# Fitting a nanobody to Coenzyme PQQ synthesis protein D

The surface this nanobody covers is mostly helical, with hydrophobic side chains lying among acidic and polar ones and a stretch of loop running alongside. It belongs to Coenzyme PQQ synthesis protein D from Bacillota.

Target sequence: MKRNTDFMLRDIAGEVILVPTGAATQQFNGMITLNEVAAFIWKNLDESKSKEALVDKIMDEFEVDEETARTDVEGFVGALYEHGLVLDE

Starting nanobody (VHH, 126 residues): QVQLVESGGGLVQAGGSLRLSCAASGRVSSIIAMGWYRQAPGKQRELVAAIAFFRITNYGDFVKGRFTISRGNAKNTVYLQMNSLSVEDTAVYYCAATRNLALLNGRASEEDYDYWGQGTQVTVSS

Structure prediction before any mutation:
Amino acid sequence: MKRNTDFMLRDIAGEVILVPTGAATQQFNGMITLNEVAAFIWKNLDESKSKEALVDKIMDEFEVDEETARTDVEGFVGALYEHGLVLDE
Amino acid sequence: QVQLVESGGGLVQAGGSLRLSCAASGRVSSIIAMGWYRQAPGKQRELVAAIAFFRITNYGDFVKGRFTISRGNAKNTVYLQMNSLSVEDTAVYYCAATRNLALLNGRASEEDYDYWGQGTQVTVSS
Repeated sequence: MKRNTDFMLRDIAGEVILVPTGAATQQFNGMITLNEVAAFIWKNLDESKSKEALVDKIMDEFEVDEETARTDVEGFVGALYEHGLVLDE
Repeated sequence: QVQLVESGGGLVQAGGSLRLSCAASGRVSSIIAMGWYRQAPGKQRELVAAIAFFRITNYGDFVKGRFTISRGNAKNTVYLQMNSLSVEDTAVYYCAATRNLALLNGRASEEDYDYWGQGTQVTVSS
């Protein structure tokens, strides 16, 4: 799994956002504000070889139980694929 | 498609408690957030509580710690625990859900929710 490089990460006034660029601007008419955990996932997505690796990193960084981390990583990564923010290699 | 079914509404005396449930079915795996809205007669629909990924929550200002949103084990059910109810809490309570990434921070307007239940009546008597 790999981040779509048409989405640029920006930190503006303490808010972490994804800004669509290039072709992505035709599908997204605005910025996507990420919460702390979502921003962490985005930053670690290309380096992580699996969803299980993301779950482990999240549990090390944040105070979250395993069931929540597994369920929400699965759902969040699925949403990123659905909207074209994450691509298969 | 996602279908939402509310339960737990009813009549309760002021000062009492009530627990609402909302069960989602269908394609639930990529739901970003679920929440509760309410609408009293003659008023606009307003946010009560929302819960997003990693248990990030947001509450309407009028809640003042009286209500708590939580997610069930299967993550396709949300609950609203309502304590210290007053007559002003009388309304139809609607469950809502979305796959819209704009709701990742738990903040969003009503128009960002894609799926709505039919609502459950909560009536608080004095």

Every structure and binding effect here is computed, not measured. Each variant is built on the best design so far, called the template, and compared with it. Residues are numbered sequentially along each chain, not by an antibody scheme. Mutations are always in the binder, whose three binding loops are CDR1, CDR2 and CDR3.

## 1. Phe53 to His

Phe53, in CDR2, lies against the target's helical Asp72, Gly75 and Phe76. Incorporating His is predicted to reduce affinity, so the starting design remains the template.

The variant cannot be placed reliably on the target. A smaller, more polar ring may be a poorer cover for this patch.

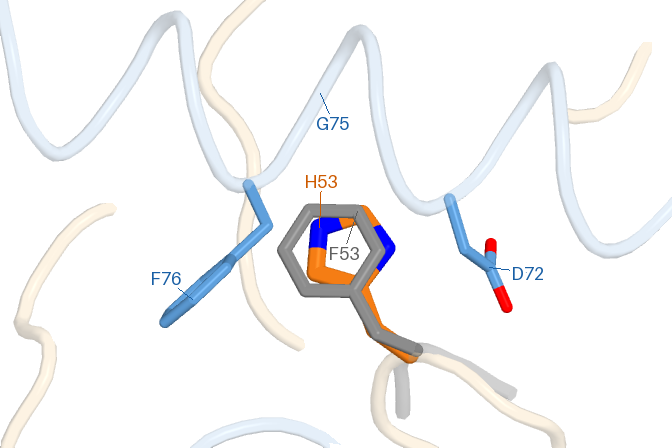
Phe53 to His, with the old side chain in gray, the new one in orange and target residues Asp72, Gly75 and Phe76 in blue. Only one of the repeated predictions is pictured each time, with dashes for its possible hydrogen bonds; the text follows the consensus of the predictions, so the two can differ.

## 2. Ser30 to Thr

Ser30, in CDR1, touches the target's Ala79 and hydrogen bonds to its Glu82. Set against the template, the Thr variant is a stronger predicted binder, and it becomes the new template.

Thr30 rests on target Gly78 and Ala79, though without the hydrogen bond in this model. Its extra methyl group probably suits the shallow surface formed by those small residues.

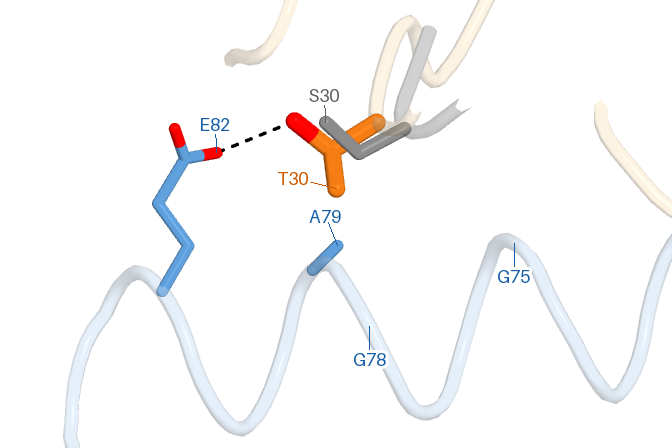
Ser30 to Thr beside target Gly75, Gly78, Ala79 and Glu82.

## 3. Phe54 to Val

Phe54, in CDR2, nestles among the target's Val37, Ile41, Asp72 and Val73, with a backbone hydrogen bond to that aspartate. Val is expected to leave the nanobody far less able to bind, and Phe stays.

No dependable binding geometry emerges. Valine is hydrophobic too, but probably too short to fill the space between the target's helices.

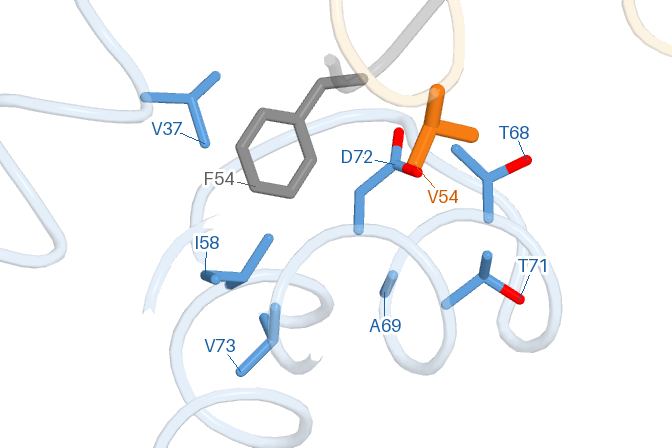
Phe54 to Val, laid onto the template's pose, with target residues including Val37, Asp72 and Val73.

## 4. Leu103 to Gly and Leu104 to Thr

In CDR3, Leu103 has no lasting target contact, while Leu104 touches the target's Phe76 and makes a backbone hydrogen bond to its Asn35. In our computational screen, the pair is predicted to strengthen binding greatly. Both mutations join the template.

Thr104 keeps the backbone bond and settles against target Leu34, while Gly103 stays out of contact. Elsewhere, binder Thr30 now touches target Glu82, and binder Phe53 gains a backbone hydrogen bond to target Asn35. A slimmer, more flexible CDR3 may seat the whole nanobody better, but neither mutation can take the credit alone.

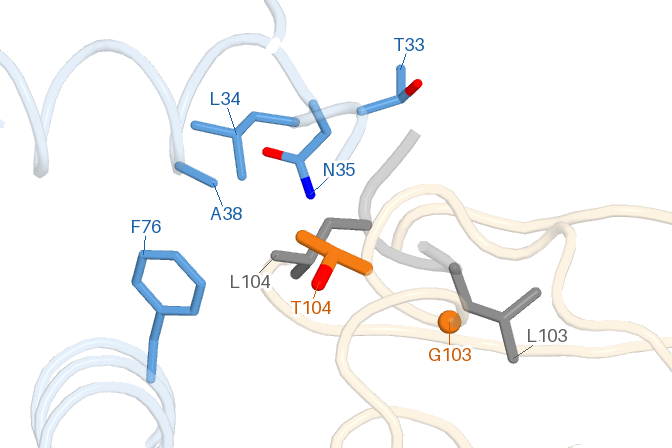
Leu103 to Gly and Leu104 to Thr, with target Thr33, Leu34, Asn35 and Phe76.

## 5. Thr104 to Ala

Thr104 leans on the target's Leu34 and bonds through the backbone to its Asn35. The Ala variant should, by prediction, bind far less tightly than the template, so Thr is kept.

The backbone bond survives, but the Leu34 contact disappears, suggesting that the threonine side chain itself matters. New contacts from binder Ile32 to target Ala79 and binder Leu101 to target Leu80 apparently do not compensate.

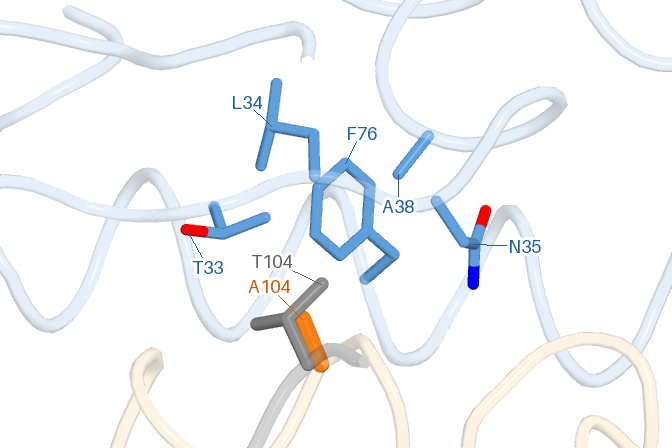
Thr104 to Ala near target Thr33, Leu34 and Asn35.

## 6. Thr30 to Ser and Phe53 to Leu

In the current template, Thr30 touches target Gly78, Ala79 and Glu82 and hydrogen bonds to the glutamate. Phe53 covers target Asp72, Gly75 and Phe76. Incorporating both mutations is predicted to reduce affinity, and neither is kept.

Ser30 has no stable hold on the target, and Leu53 loses Gly75 while keeping its other partners. Binder Lys75 gains a salt bridge to target Asp72, and binder Leu101 reaches target Phe76 and Leu80. Variant 2 suggests that serine bears some of the cost, but leucine's share is unknown.

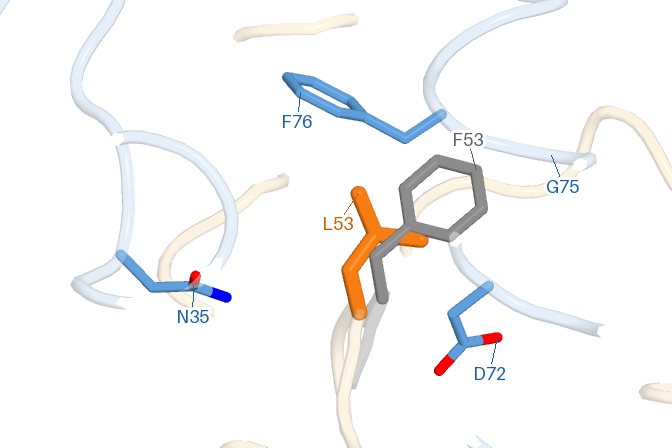
The Phe53 to Leu mutation with target Asn35, Asp72, Gly75 and Phe76.

## 7. Thr30 to Tyr

Here a large aromatic ring replaces the threonine that sits on target Gly78, Ala79 and Glu82. Set against the template, this is a much weaker binder in the model, and it is dropped.

Tyr30 touches the same residues plus target Gly75, but makes no hydrogen bond to Glu82. Binder Arg27 also loses its salt bridge to that glutamate. The wider coverage seems a poor trade for these polar interactions.

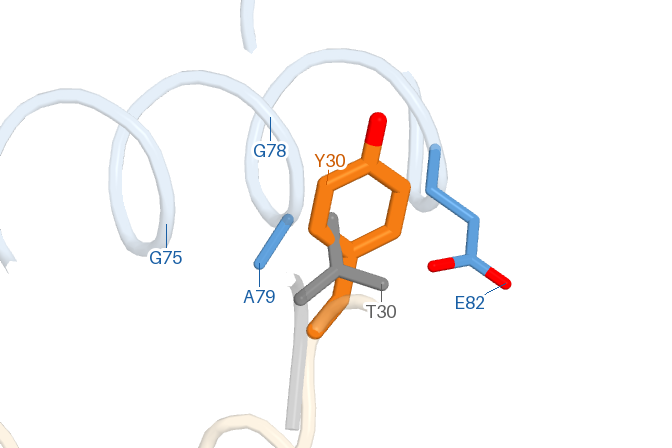
Thr30 to Tyr against target Gly75, Gly78, Ala79 and Glu82.

## 8. Arg55 to Ala

Arg55, in CDR2, lies against the target's Thr68 and hydrogen bonds to it. Ala is expected to leave the nanobody much less able to bind, so Arg remains.

Ala55 only grazes target Asp72. Packing is also lost between binder Thr30 and target Glu82, and between binder Asn73 and target Glu67. Arginine's reach, and perhaps its charge in this acidic neighborhood, may help steady the interface.

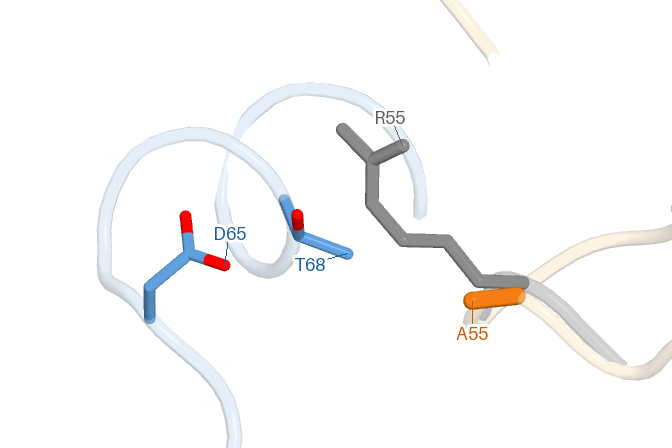
Arg55 to Ala with target Asp65 and Thr68.

## 9. Ser29 to Ile

Ser29, in CDR1, just brushes the target's Gly75. Our screen predicts that Ile weakens binding sharply, and the template is unchanged.

Ile29 finds no consistent partner. Binder Arg55 gains a salt bridge to target Asp65, but binder Arg27 loses its bridge to target Glu82, and binder Thr30 loses its packing against target Gly78 and Glu82. The bulky, branched residue may distort CDR1.

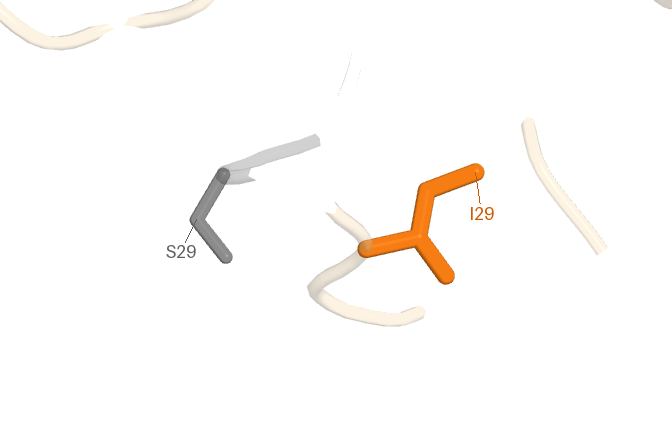
Ser29 to Ile, with the old binder laid onto the new pose and no target residue close enough to draw.

## 10. Ile32 to Val

The binder's Ile32, in CDR1, makes only glancing contact with target Ala79. The Val variant is expected to bind more tightly than the template, and it is carried forward.

Val32 touches Ala79 just as lightly, but binder Phe53 now rests on that alanine as well. Trimming one carbon may give the ring room to settle.

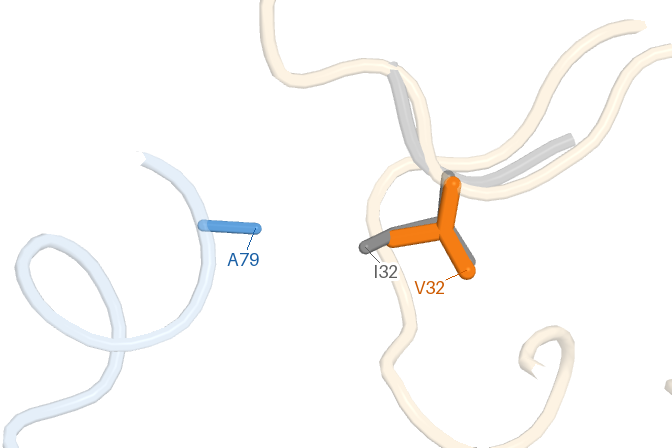
Binder Ile32 to Val beside target Ala79.

## 11. Phe54 to Val and Thr104 to Asn

Phe54 occupies the pocket lined by target Val37, Ile41 and Val73, while Thr104 meets target Leu34 and Asn35. Incorporating the two mutations is predicted to cut affinity steeply, so both are discarded.

The modelled complex is too uncertain to read contacts from. Val54 was very costly alone and could explain the result, leaving the effect of Asn104 open.

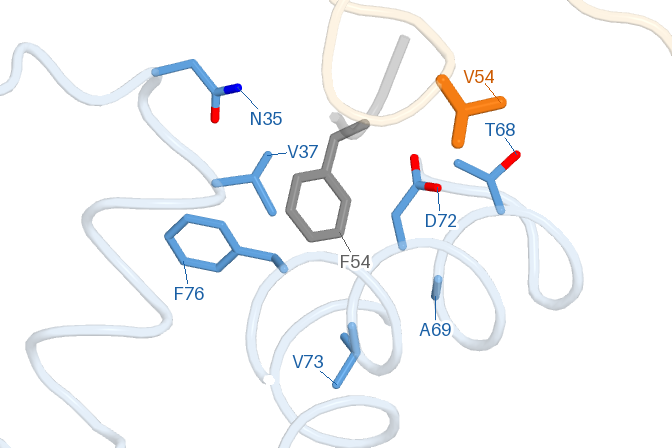
The Phe54 to Val mutation, laid onto the template's pose, near target Val37, Asp72, Val73 and Phe76.

## 12. Phe54 to Leu and Asn105 to Asp

Phe54 sits in that same pocket, and Asn105, in CDR3, touches the target's Thr33. Compared with the template, the double variant is a far weaker predicted binder and is set aside.

It has no trustworthy placement on the target. Leucine may be a poor substitute for a flat ring, or aspartate's charge may be unwelcome on an acidic target, but the two effects cannot be separated.

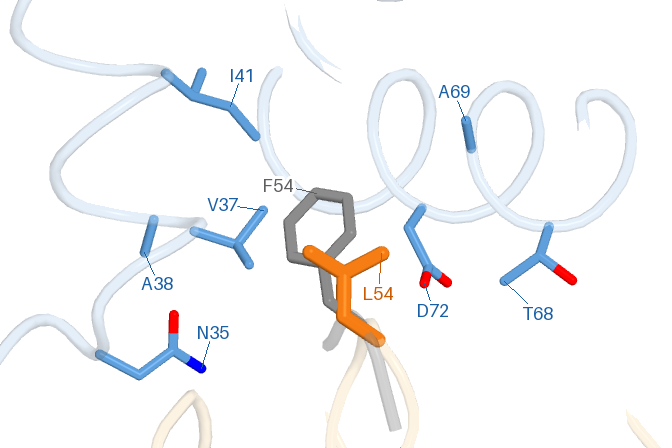
The Phe54 to Leu mutation among target Val37, Ala38, Ile41 and Asp72.

## 13. Thr30 to Arg

Thr30 rests on target Gly78 and Ala79 and hydrogen bonds to the negatively charged target Glu82. Arg is expected to leave the nanobody far less able to bind, so Thr stays.

Arg30 touches all three and hydrogen bonds to the Gly78 backbone, yet forms no salt bridge with Glu82, and binder Arg27 loses its own. Binder Phe53 leaves target Ala79, while binder Thr104 trades target Leu34 for Phe76 and a hydrogen bond to the Thr33 backbone. As with tyrosine, the side chain is probably too large for this spot.

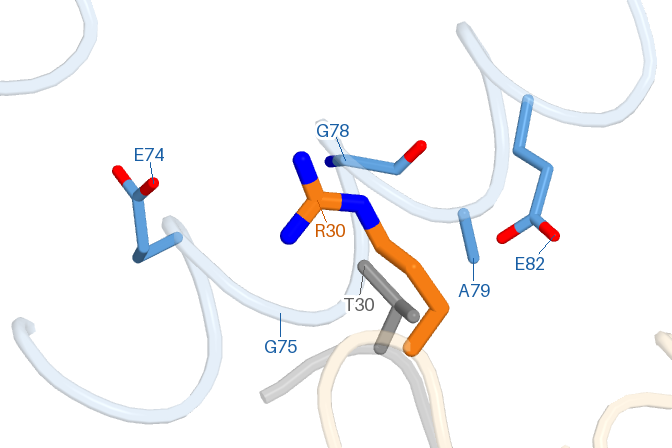
Thr30 to Arg with target Glu74, Gly78, Ala79 and Glu82.

## 14. Val32 to Tyr

Val32 only skims the target's Ala79. In the screen, Tyr is predicted to weaken binding greatly, and Val is retained.

Tyr32 presses on target Ala79 and His83 and hydrogen bonds to Glu82 and His83. Binder Thr104 reaches target Phe76, and binder Arg107 pairs with target Glu15. However, binder Thr30 comes away from target Gly78 and Ala79, and binder Arg27 loses its salt bridge. Tyrosine seems to win its contacts by displacing more useful ones.

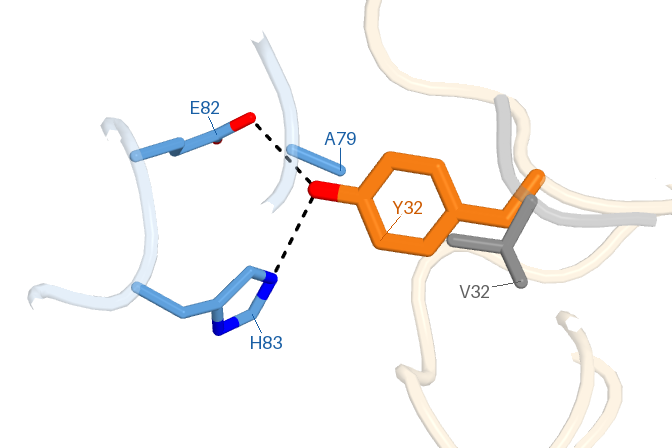
Val32 to Tyr beside target Ala79, Glu82 and His83.

## 15. Arg55 to Lys and Thr104 to Arg

Arg55 hydrogen bonds to target Thr68, and Thr104 fits against target Leu34 and Asn35. This variant should bind far less tightly than the template, according to the prediction, and is not kept.

Its position on the target is unresolved. Lysine keeps the charge but may miss the hydrogen bond, while Arg104 may crowd the target's loop. Either or both could be responsible.

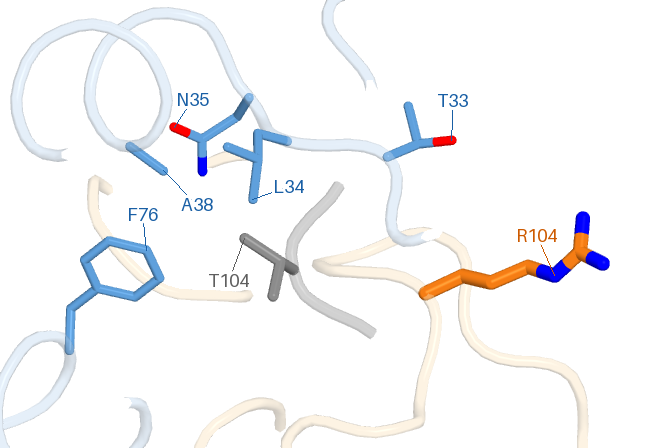
The Thr104 to Arg mutation, laid onto the template's pose, near target Thr33, Leu34, Asn35 and Phe76.

## 16. Phe54 to Tyr

This mutation adds a hydroxyl to the ring that contacts target Val37, Ile41, Asp72 and Val73. Incorporating it is predicted to reduce affinity severely, so Phe remains.

No reliable complex is available to show why. The largely hydrophobic pocket may offer the hydroxyl neither room nor a well-placed partner.

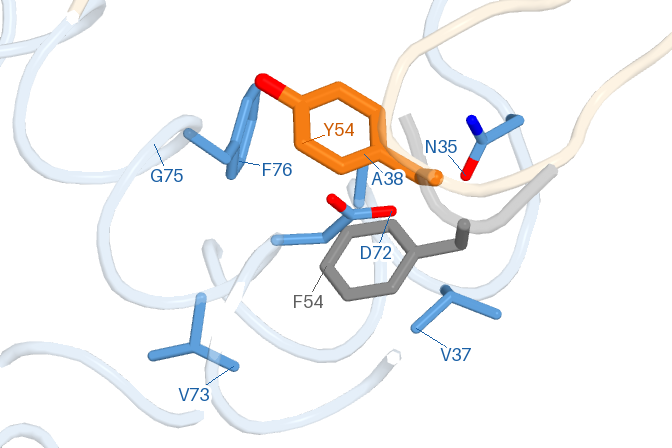
Phe54 to Tyr, laid onto the template's pose, among target Val37, Ala38, Asp72 and Val73.

## What this target wants from a binder

The best design is variant 10, which carries Ser30 to Thr, Ile32 to Val, Leu103 to Gly and Leu104 to Thr. It is predicted to bind far better than the start, with a confidently modelled interface.

Final sequence: QVQLVESGGGLVQAGGSLRLSCAASGRVSTIVAMGWYRQAPGKQRELVAAIAFFRITNYGDFVKGRFTISRGNAKNTVYLQMNSLSVEDTAVYYCAATRNLAGTNGRASEEDYDYWGQGTQVTVSS

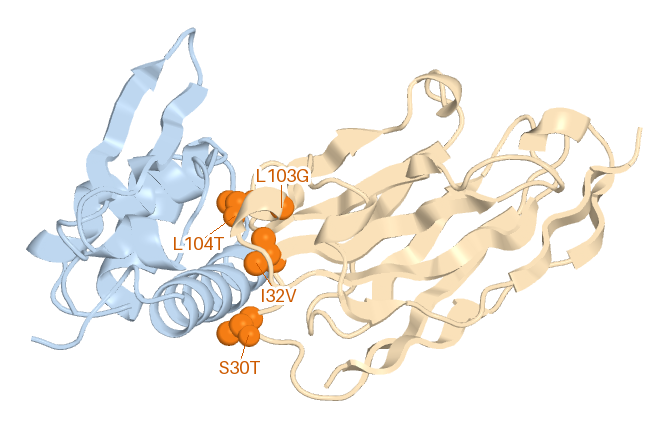
The whole final complex, with the target in pale blue, the binder in pale orange and side chains that differ from the start as orange spheres.

The predictions favor an aromatic core in CDR2, with Phe54 among the target's Val37, Ile41 and Val73, and Phe53 across its Gly75, Phe76 and Ala79. Beside them, the long, polar Arg55 reaches target Thr68. Other modelled contacts are untested by mutation, including binder Arg71's salt bridge to target Asp72 and binder Leu101's packing against target Ile32, Leu80, His83 and Leu85.

Around that core, compact binder side chains fare best: Thr30 on the target's Gly78, Ala79 and Glu82, Val32 at the edge of contact, and Thr104, introduced together with Gly103, against the target's Leu34.

The predictions argue against shrinking Phe54, making either ring more polar, or cutting Arg55 or Thr104 back to alanine. They also disfavor bulk at binder positions 29, 30 and 32, where large replacements cost Arg27 its salt bridge to target Glu82, even when they add contacts of their own.